Designing a minibinder for the molybdopterin synthase sulfur carrier subunit

The target is a bacterial molybdopterin synthase sulfur carrier subunit.

Target sequence: MPELTVLYFAHLRDQRGLDSERIASTAVTARDLYRELTQRHGLTLPERTVIVAVNESMVNWDAPLADGDTVVFLPPVSGG

Starting binder sequence: QEIPLILSRKDAIRFIKMILASQARKRKDNGTVTITFDKGFDPGGILRDLYKIEIRDADGDTTIFRVFID

Structure prediction before any mutation:
Amino acid sequence: MPELTVLYFAHLRDQRGLDSERIASTAVTARDLYRELTQRHGLTLPERTVIVAVNESMVNWDAPLADGDTVVFLPPVSGG
Amino acid sequence: QEIPLILSRKDAIRFIKMILASQARKRKDNGTVTITFDKGFDPGGILRDLYKIEIRDADGDTTIFRVFID
């Protein structure tokens, strides 16, 4: 089973209660992973408001995940 | 592409460290990271300290993070 490192920033860090974690997951895409984490830990931000990066590169939500990847969720704060 | 972020000082430091660690691991002669400090209005119109992080990869593609300090 693939192992991933997940980094949480800003509001997502506050909701999760952790800066980072290593998890075992069969998620195929960044979107699958985010949905899994929202269900498991009660994250409330919709994916359209969150920026995802894999291995320090910005990716779209359909980006495939591989064993050993570092996935970062950055909720941008919109003006107004 | 340019991406605005509003982060606490702690989170901004974490973000910058992550970017620099990634650059060190890749060790490509053609990739660069440029960080400048400035002041600017965030998307909500609040004047904040600003780190502009420009990441240029080996293919010439550029990503700019505008990190406003909360």

All structures and effects on binding here are a computer model's predictions, not measurements.

Problem: How does I3L/I6H/R25D/G44I affect the starting binder?

Solution: It is predicted to be harmful, so the start remains the running best. Binder strand residues Ile3 and Ile6 originally touch target Met58 and Val77, but this design cannot be placed reliably. Histidine may suit the nonpolar valine poorly, and binder Asp25 may repel target Glu56.

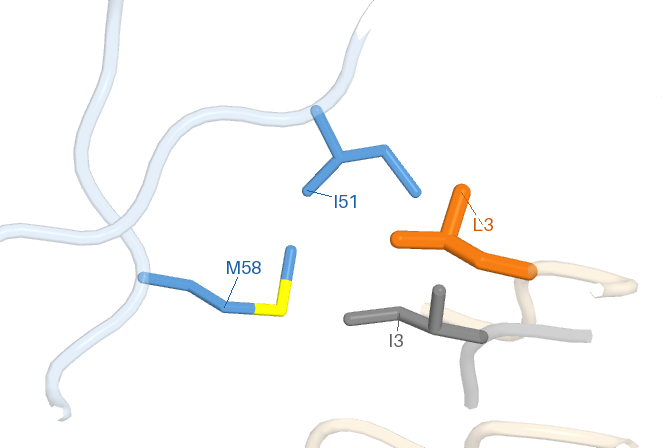
I3L near target Ile51 and Met58, with the old side chain gray, the new one orange and target residues blue. Here and below, any dashes link polar atoms that lie close in one sampled model; the text counts only contacts that most of the models share.

Problem: What does L5F/D11E/F15Y/M18Y do to the start?

Solution: This is also predicted to be harmful and is dropped. The original residues cover target Leu7, Phe9, Val72 and Leu74 and form a salt bridge with target Arg13. The new binding mode is uncertain; tyrosine hydroxyls may fit this hydrophobic surface badly, but no substitution is isolated.

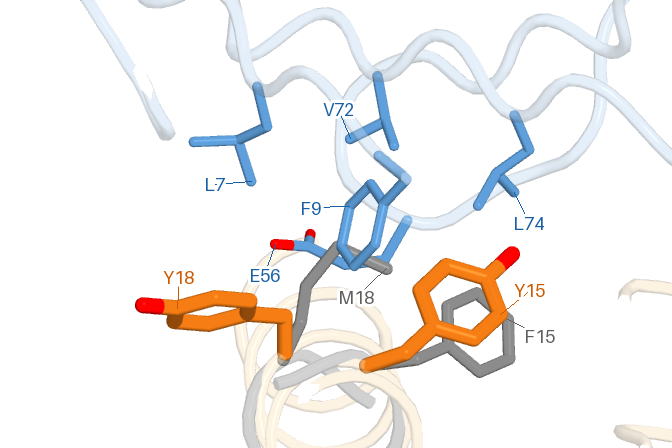
M18Y and F15Y, overlaid on the earlier pose, near target Leu7, Phe9, Val72 and Leu74.

Problem: How does A21K/Q23N/G44F/D59N fare?

Solution: It is predicted to be harmless, with no clear gain, so the start stays. Binder loop residue Phe44 reaches target Val77, where glycine made no steady contact. On the binder helix, Asn23 only grazes target Glu56 and Lys21 finds no lasting partner.

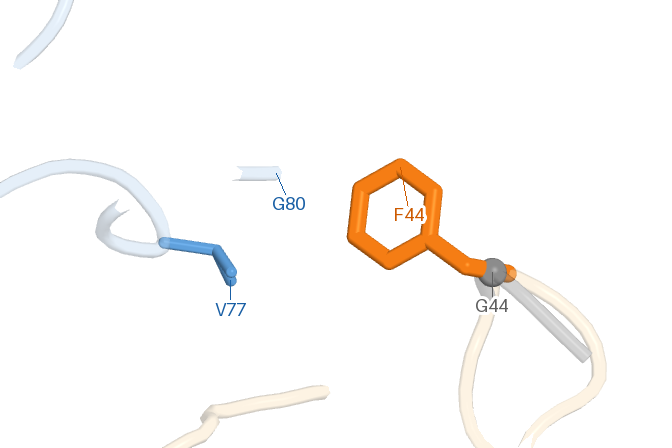
G44F near target Val77 and Gly80, with the old binder overlaid on the new pose.

Problem: What follows from L5F/L7F in the binder's first strand?

Solution: The pair is predicted to be very helpful and becomes the running best. Binder Leu5 touched target Leu74, whereas Phe5 also reaches Pro75 and Pro76. Binder Leu7 brushed target Ala10, whereas Phe7 rests against both Phe9 and Ala10. The larger rings probably fill this nonpolar surface more fully. The binder also shifts: its Ile3 meets target Ile51 and Pro76, and its Pro4 forms a backbone hydrogen bond with target Val77, though its Ser22 loses a hydrogen bond to target Glu56.

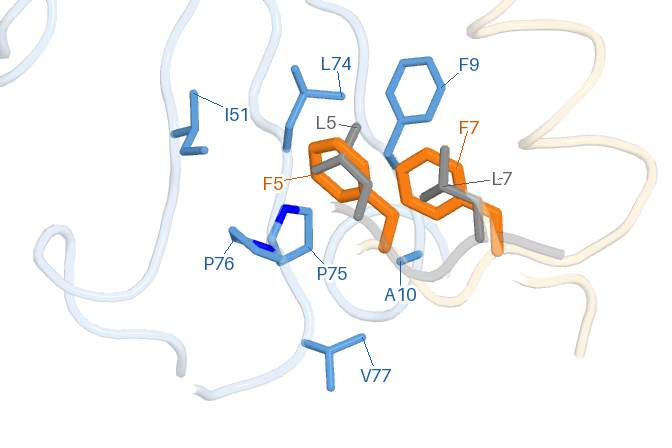
L5F and L7F near target Phe9, Ala10, Leu74, Pro75 and Pro76.

Problem: What happens when P4N/K10S/N30G is added?

Solution: It is predicted to be helpful and is carried forward. Binder Asn4 keeps the backbone bond to target Val77 without proline's packing, while binder positions 10 and 30 make no steady contact. Binder Pro43 gains target Ser78 and Gly79, and binder Ile3 leaves target Pro76. These exchanges do not clearly explain the gain.

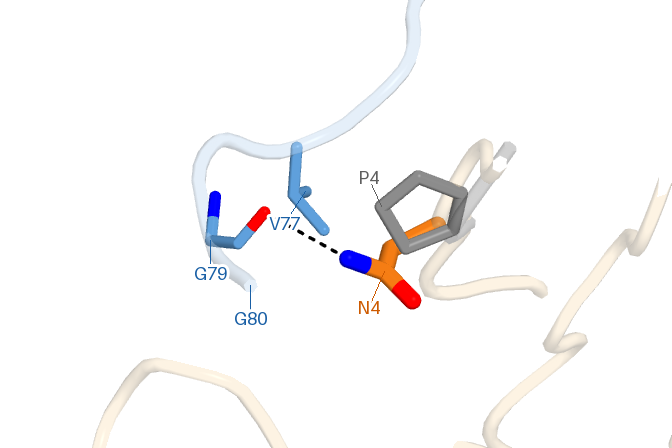
P4N near target Val77, Gly79 and Gly80.

Problem: How does A21K/G44F/T63I/D70Q compare with that design?

Solution: Predicted to be helpful, it becomes the running best. Binder Ala21 only rested against target Glu56; the positive Lys21 adds a salt bridge. Binder Phe44 meets target Val77, while binder positions 63 and 70 remain outside the interface. A21K and G44F came earlier in a set that brought no gain, so their value may depend on the shifted pose or on the accompanying substitutions.

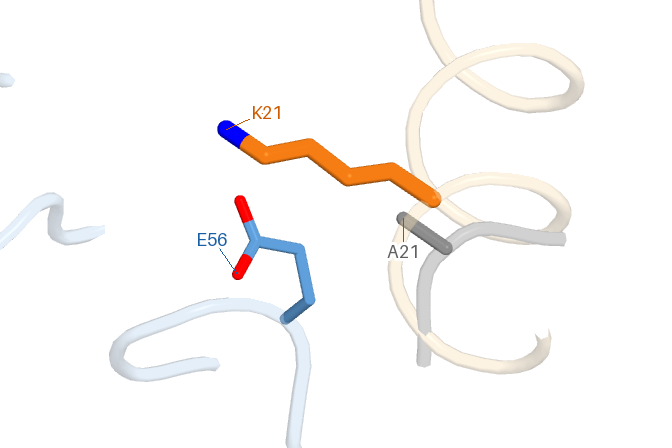
A21K beside target Glu56.

Problem: What is the effect of I6L/L50V?

Solution: It is predicted to be harmless, and the running best is unchanged. Binder Leu6 contacts target Val77 as isoleucine did, consistent with their similar size and nonpolar character. Binder position 50 has no steady target partner either way.

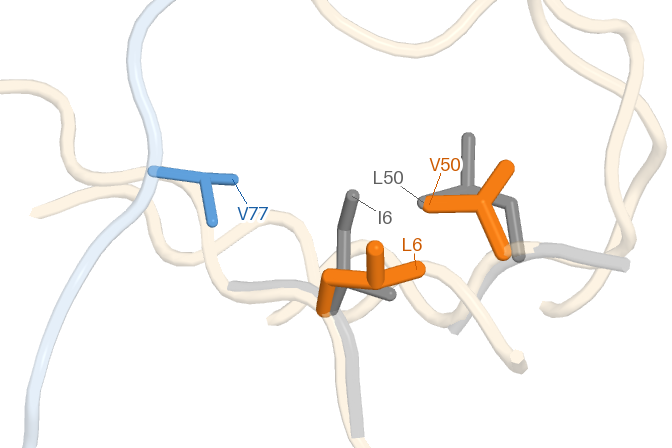
I6L and L50V, shown with target Val77.

Problem: How does the running best respond to F5L/L50V/T62V?

Solution: The set is predicted to be harmful and is discarded. Binder Leu5 keeps target Pro76 but loses the ring's contacts with Leu74 and Pro75. Neither new valine contacts the target steadily, and L50V was tolerated alongside I6L, making the lost ring the likeliest cause.

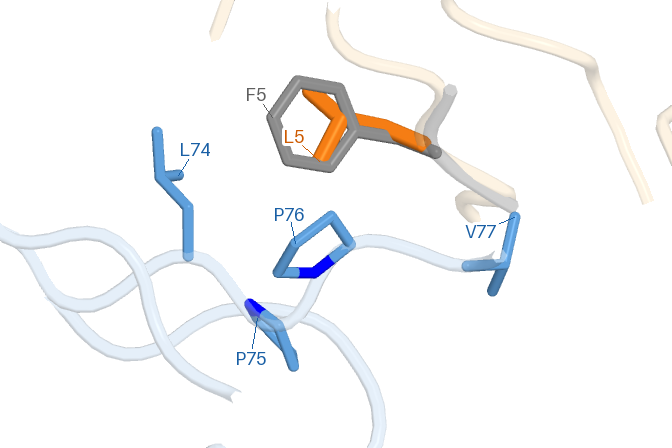
F5L near target Leu74, Pro75, Pro76 and Val77.

Problem: What does I3V/N4Q/I6R/K21S do?

Solution: It is predicted to be very harmful and is not kept. No dependable arrangement emerges. In the binder, Ser21 cannot replace lysine's salt bridge to target Glu56, Arg6 puts a charge where isoleucine met target Val77, and Val3 has less reach toward target Ile51. Any of these could contribute.

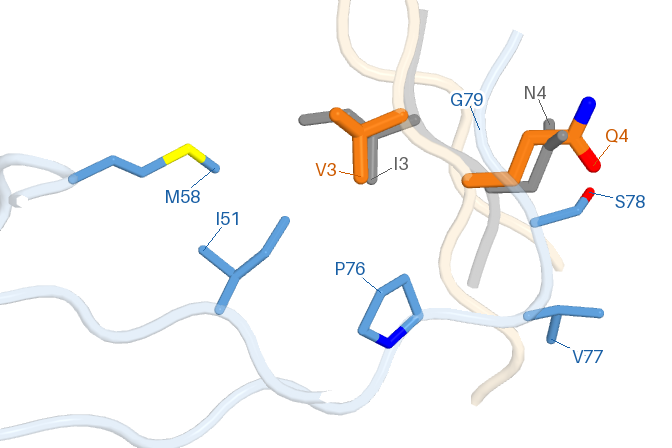
I3V and N4Q near target Ile51, Met58, Pro76 and Val77.

Problem: What is expected of N4M/S8L/R14E/F44M?

Solution: These substitutions are predicted to be very harmful and are dropped. Binder helix residue Arg14 had hydrogen-bonded to the backbone of target Tyr8 and Asp19, despite the nearby positive charge of target Arg13. Glutamate cannot donate those bonds and may repel Asp19. The design's placement is unresolved, so the other substitutions may share the blame.

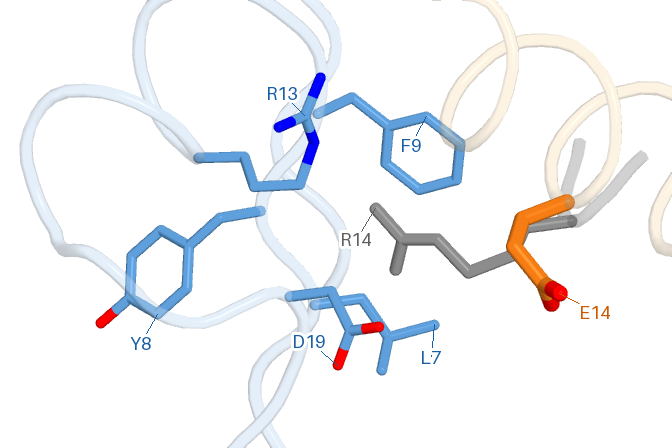
R14E, overlaid on the earlier pose, near target Tyr8, Phe9, Arg13 and Asp19.

Problem: How does I3F/F5I/M18I turn out?

Solution: It is predicted to be very harmful, and the running best stands. Binder Ile5 loses target Leu74 and Pro75, while binder Ile18 trades target Val72 for Leu7 and Phe9. Binder Phe3 adds target Pro76 and Gly79, and new backbone bonds form along the target's tail. Those additions apparently cannot offset the lost packing.

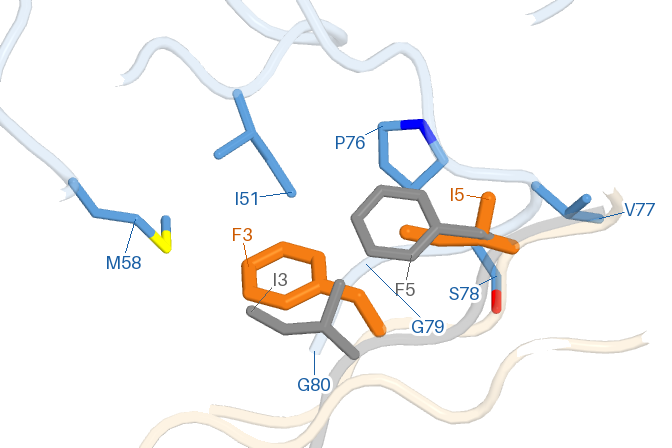
I3F and F5I near target Ile51, Met58, Pro76 and Gly79.

Problem: What comes of F7D/F65Y?

Solution: The pair is predicted to be very harmful and is set aside. Binder Phe7 had covered target Phe9 and Ala10, and binder Phe65, on the fourth strand, had touched target Met58. The design now docks with no certainty. Burying aspartate against a hydrophobic patch is probably costly, though the tyrosine may matter too.

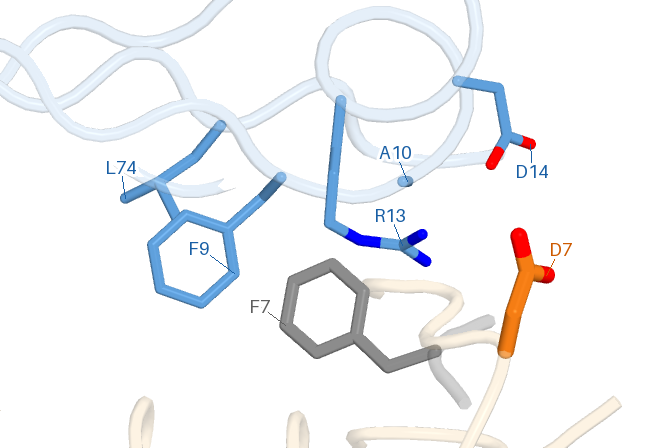
F7D, overlaid on the earlier pose, near target Phe9, Ala10 and Arg13.

Problem: How does N4E/F5I/F7L/S22N compare with the running best?

Solution: It is predicted to be very harmful and is rejected. The new contacts cannot be assigned reliably. Removing both rings from the binder's first strand plausibly weakens packing on target Phe9 and Leu74, and replacing binder Ser22 may disturb its hydrogen bond to the backbone of target Glu56.

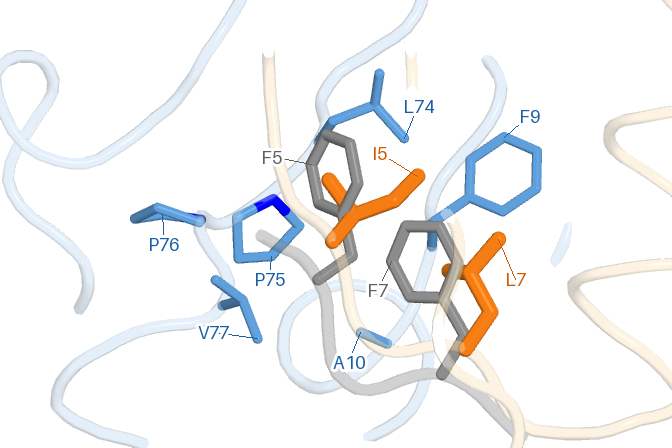
F5I and F7L near target Phe9, Ala10, Leu74 and Pro76.

Problem: What about F5W/D11A/S22T/R25E?

Solution: This set is predicted to be very harmful and goes no further. It removes the charges that paired binder Asp11 with target Arg13 and binder Arg25 with target Glu56, and Glu25 may repel the latter. Tryptophan could also be too bulky, but without a trustworthy pose or a separate test, that remains a guess.

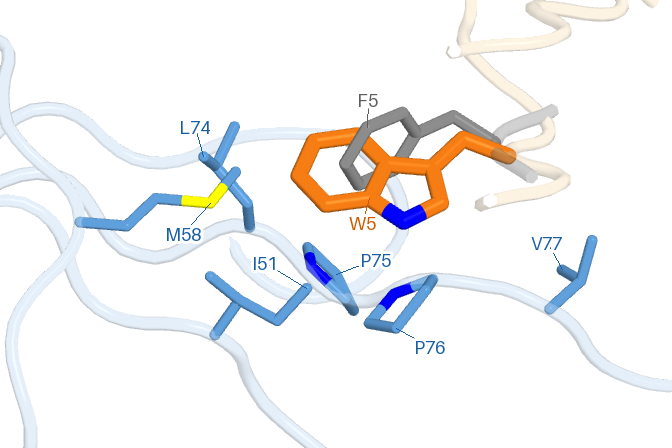
F5W, overlaid on the earlier pose, near target Leu74, Pro75 and Pro76.

Problem: What does R14I/F15L do in the binder helix?

Solution: It is predicted to be very harmful, so neither substitution stays. Binder Ile14 still touches target Phe9 but loses arginine's hydrogen bonds to target Tyr8 and Asp19. Binder Leu15 keeps target Leu74 but loses Phe9, and binder Asp11 loses its bond to target Ala10. Together, the substitutions seem to loosen the network around target Phe9.

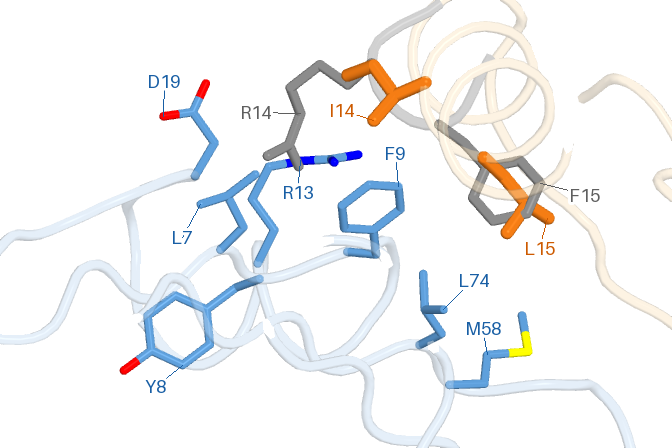
R14I and F15L near target Tyr8, Phe9, Asp19 and Leu74.

Problem: How does N4L/F44W fare?

Solution: Predicted to be very harmful, it is discarded. Binder Leu4 retains the backbone bond to target Val77 and adds packing there. However, binder Trp44 lacks phenylalanine's contact with that valine, and binder Pro43 loses it too. The larger ring may unsettle the loop.

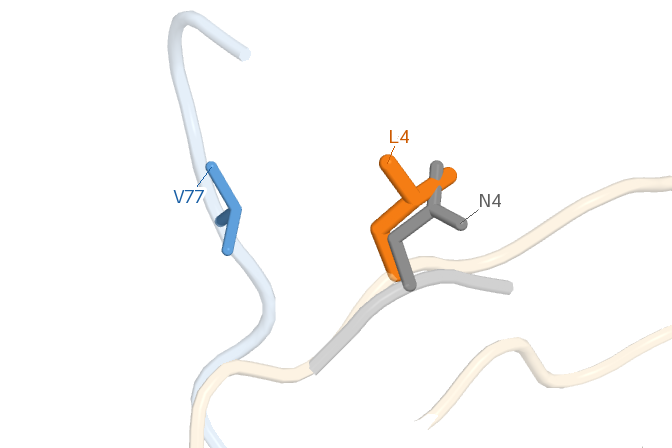
N4L beside target Val77.

Problem: What is the effect of N4K/F7L/K21A?

Solution: It is predicted to be very harmful and is not adopted. Binder Lys4 preserves the backbone bond to target Val77, but binder Leu7 only skims target Phe9 and Ala10, and binder Ala21 loses target Glu56. Poorer packing and the missing salt bridge are both plausible causes.

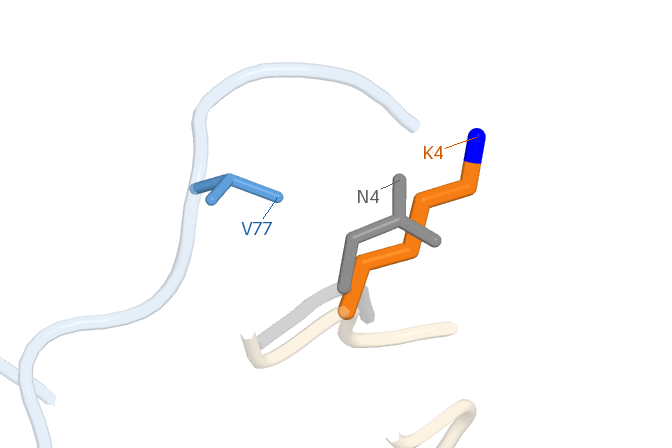
N4K beside target Val77.

The best design overall carries P4N/L5F/L7F/K10S/A21K/N30G/G44F/T63I/D70Q, a combination predicted to be very helpful relative to the start.

Final binder sequence: QEINFIFSRSDAIRFIKMILKSQARKRKDGGTVTITFDKGFDPFGILRDLYKIEIRDADGDTIIFRVFIQ

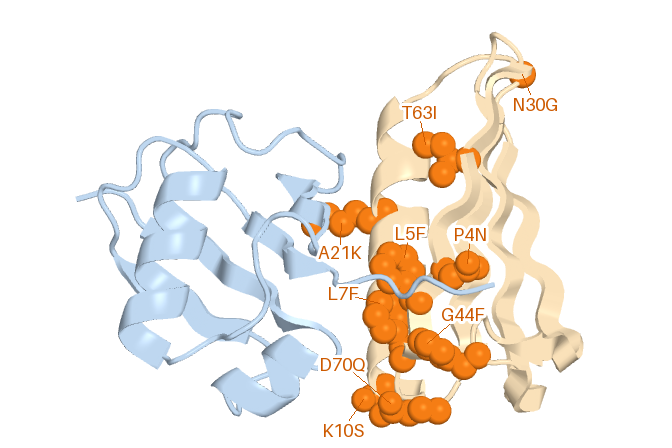
The final complex, with the target pale blue, the binder pale orange and side chains that differ from the start as orange spheres.

The predictions favor a hydrophobic first strand in the binder, with Phe5 on target Leu74, Pro75 and Pro76, and Phe7 on target Phe9 and Ala10. Binder Ile3 and Phe65 cover target Ile51 and Met58, respectively. Target Val77 takes a backbone bond from binder position 4 and packing from binder Pro43, Phe44 and either isoleucine or leucine at position 6.

On the binder helix, they favor nonpolar Phe15 and Met18 flanked by polar anchors: Asp11 for target Arg13, Arg14 for the backbone of target Tyr8 and Asp19, and Lys21, Ser22 and Arg25 around target Glu56. They disfavor designs that shrink the interface rings, swap them for tryptophan, put charge on hydrophobic contacts, or remove or reverse the helix's charged anchors, although each warning rests on substitutions made in groups.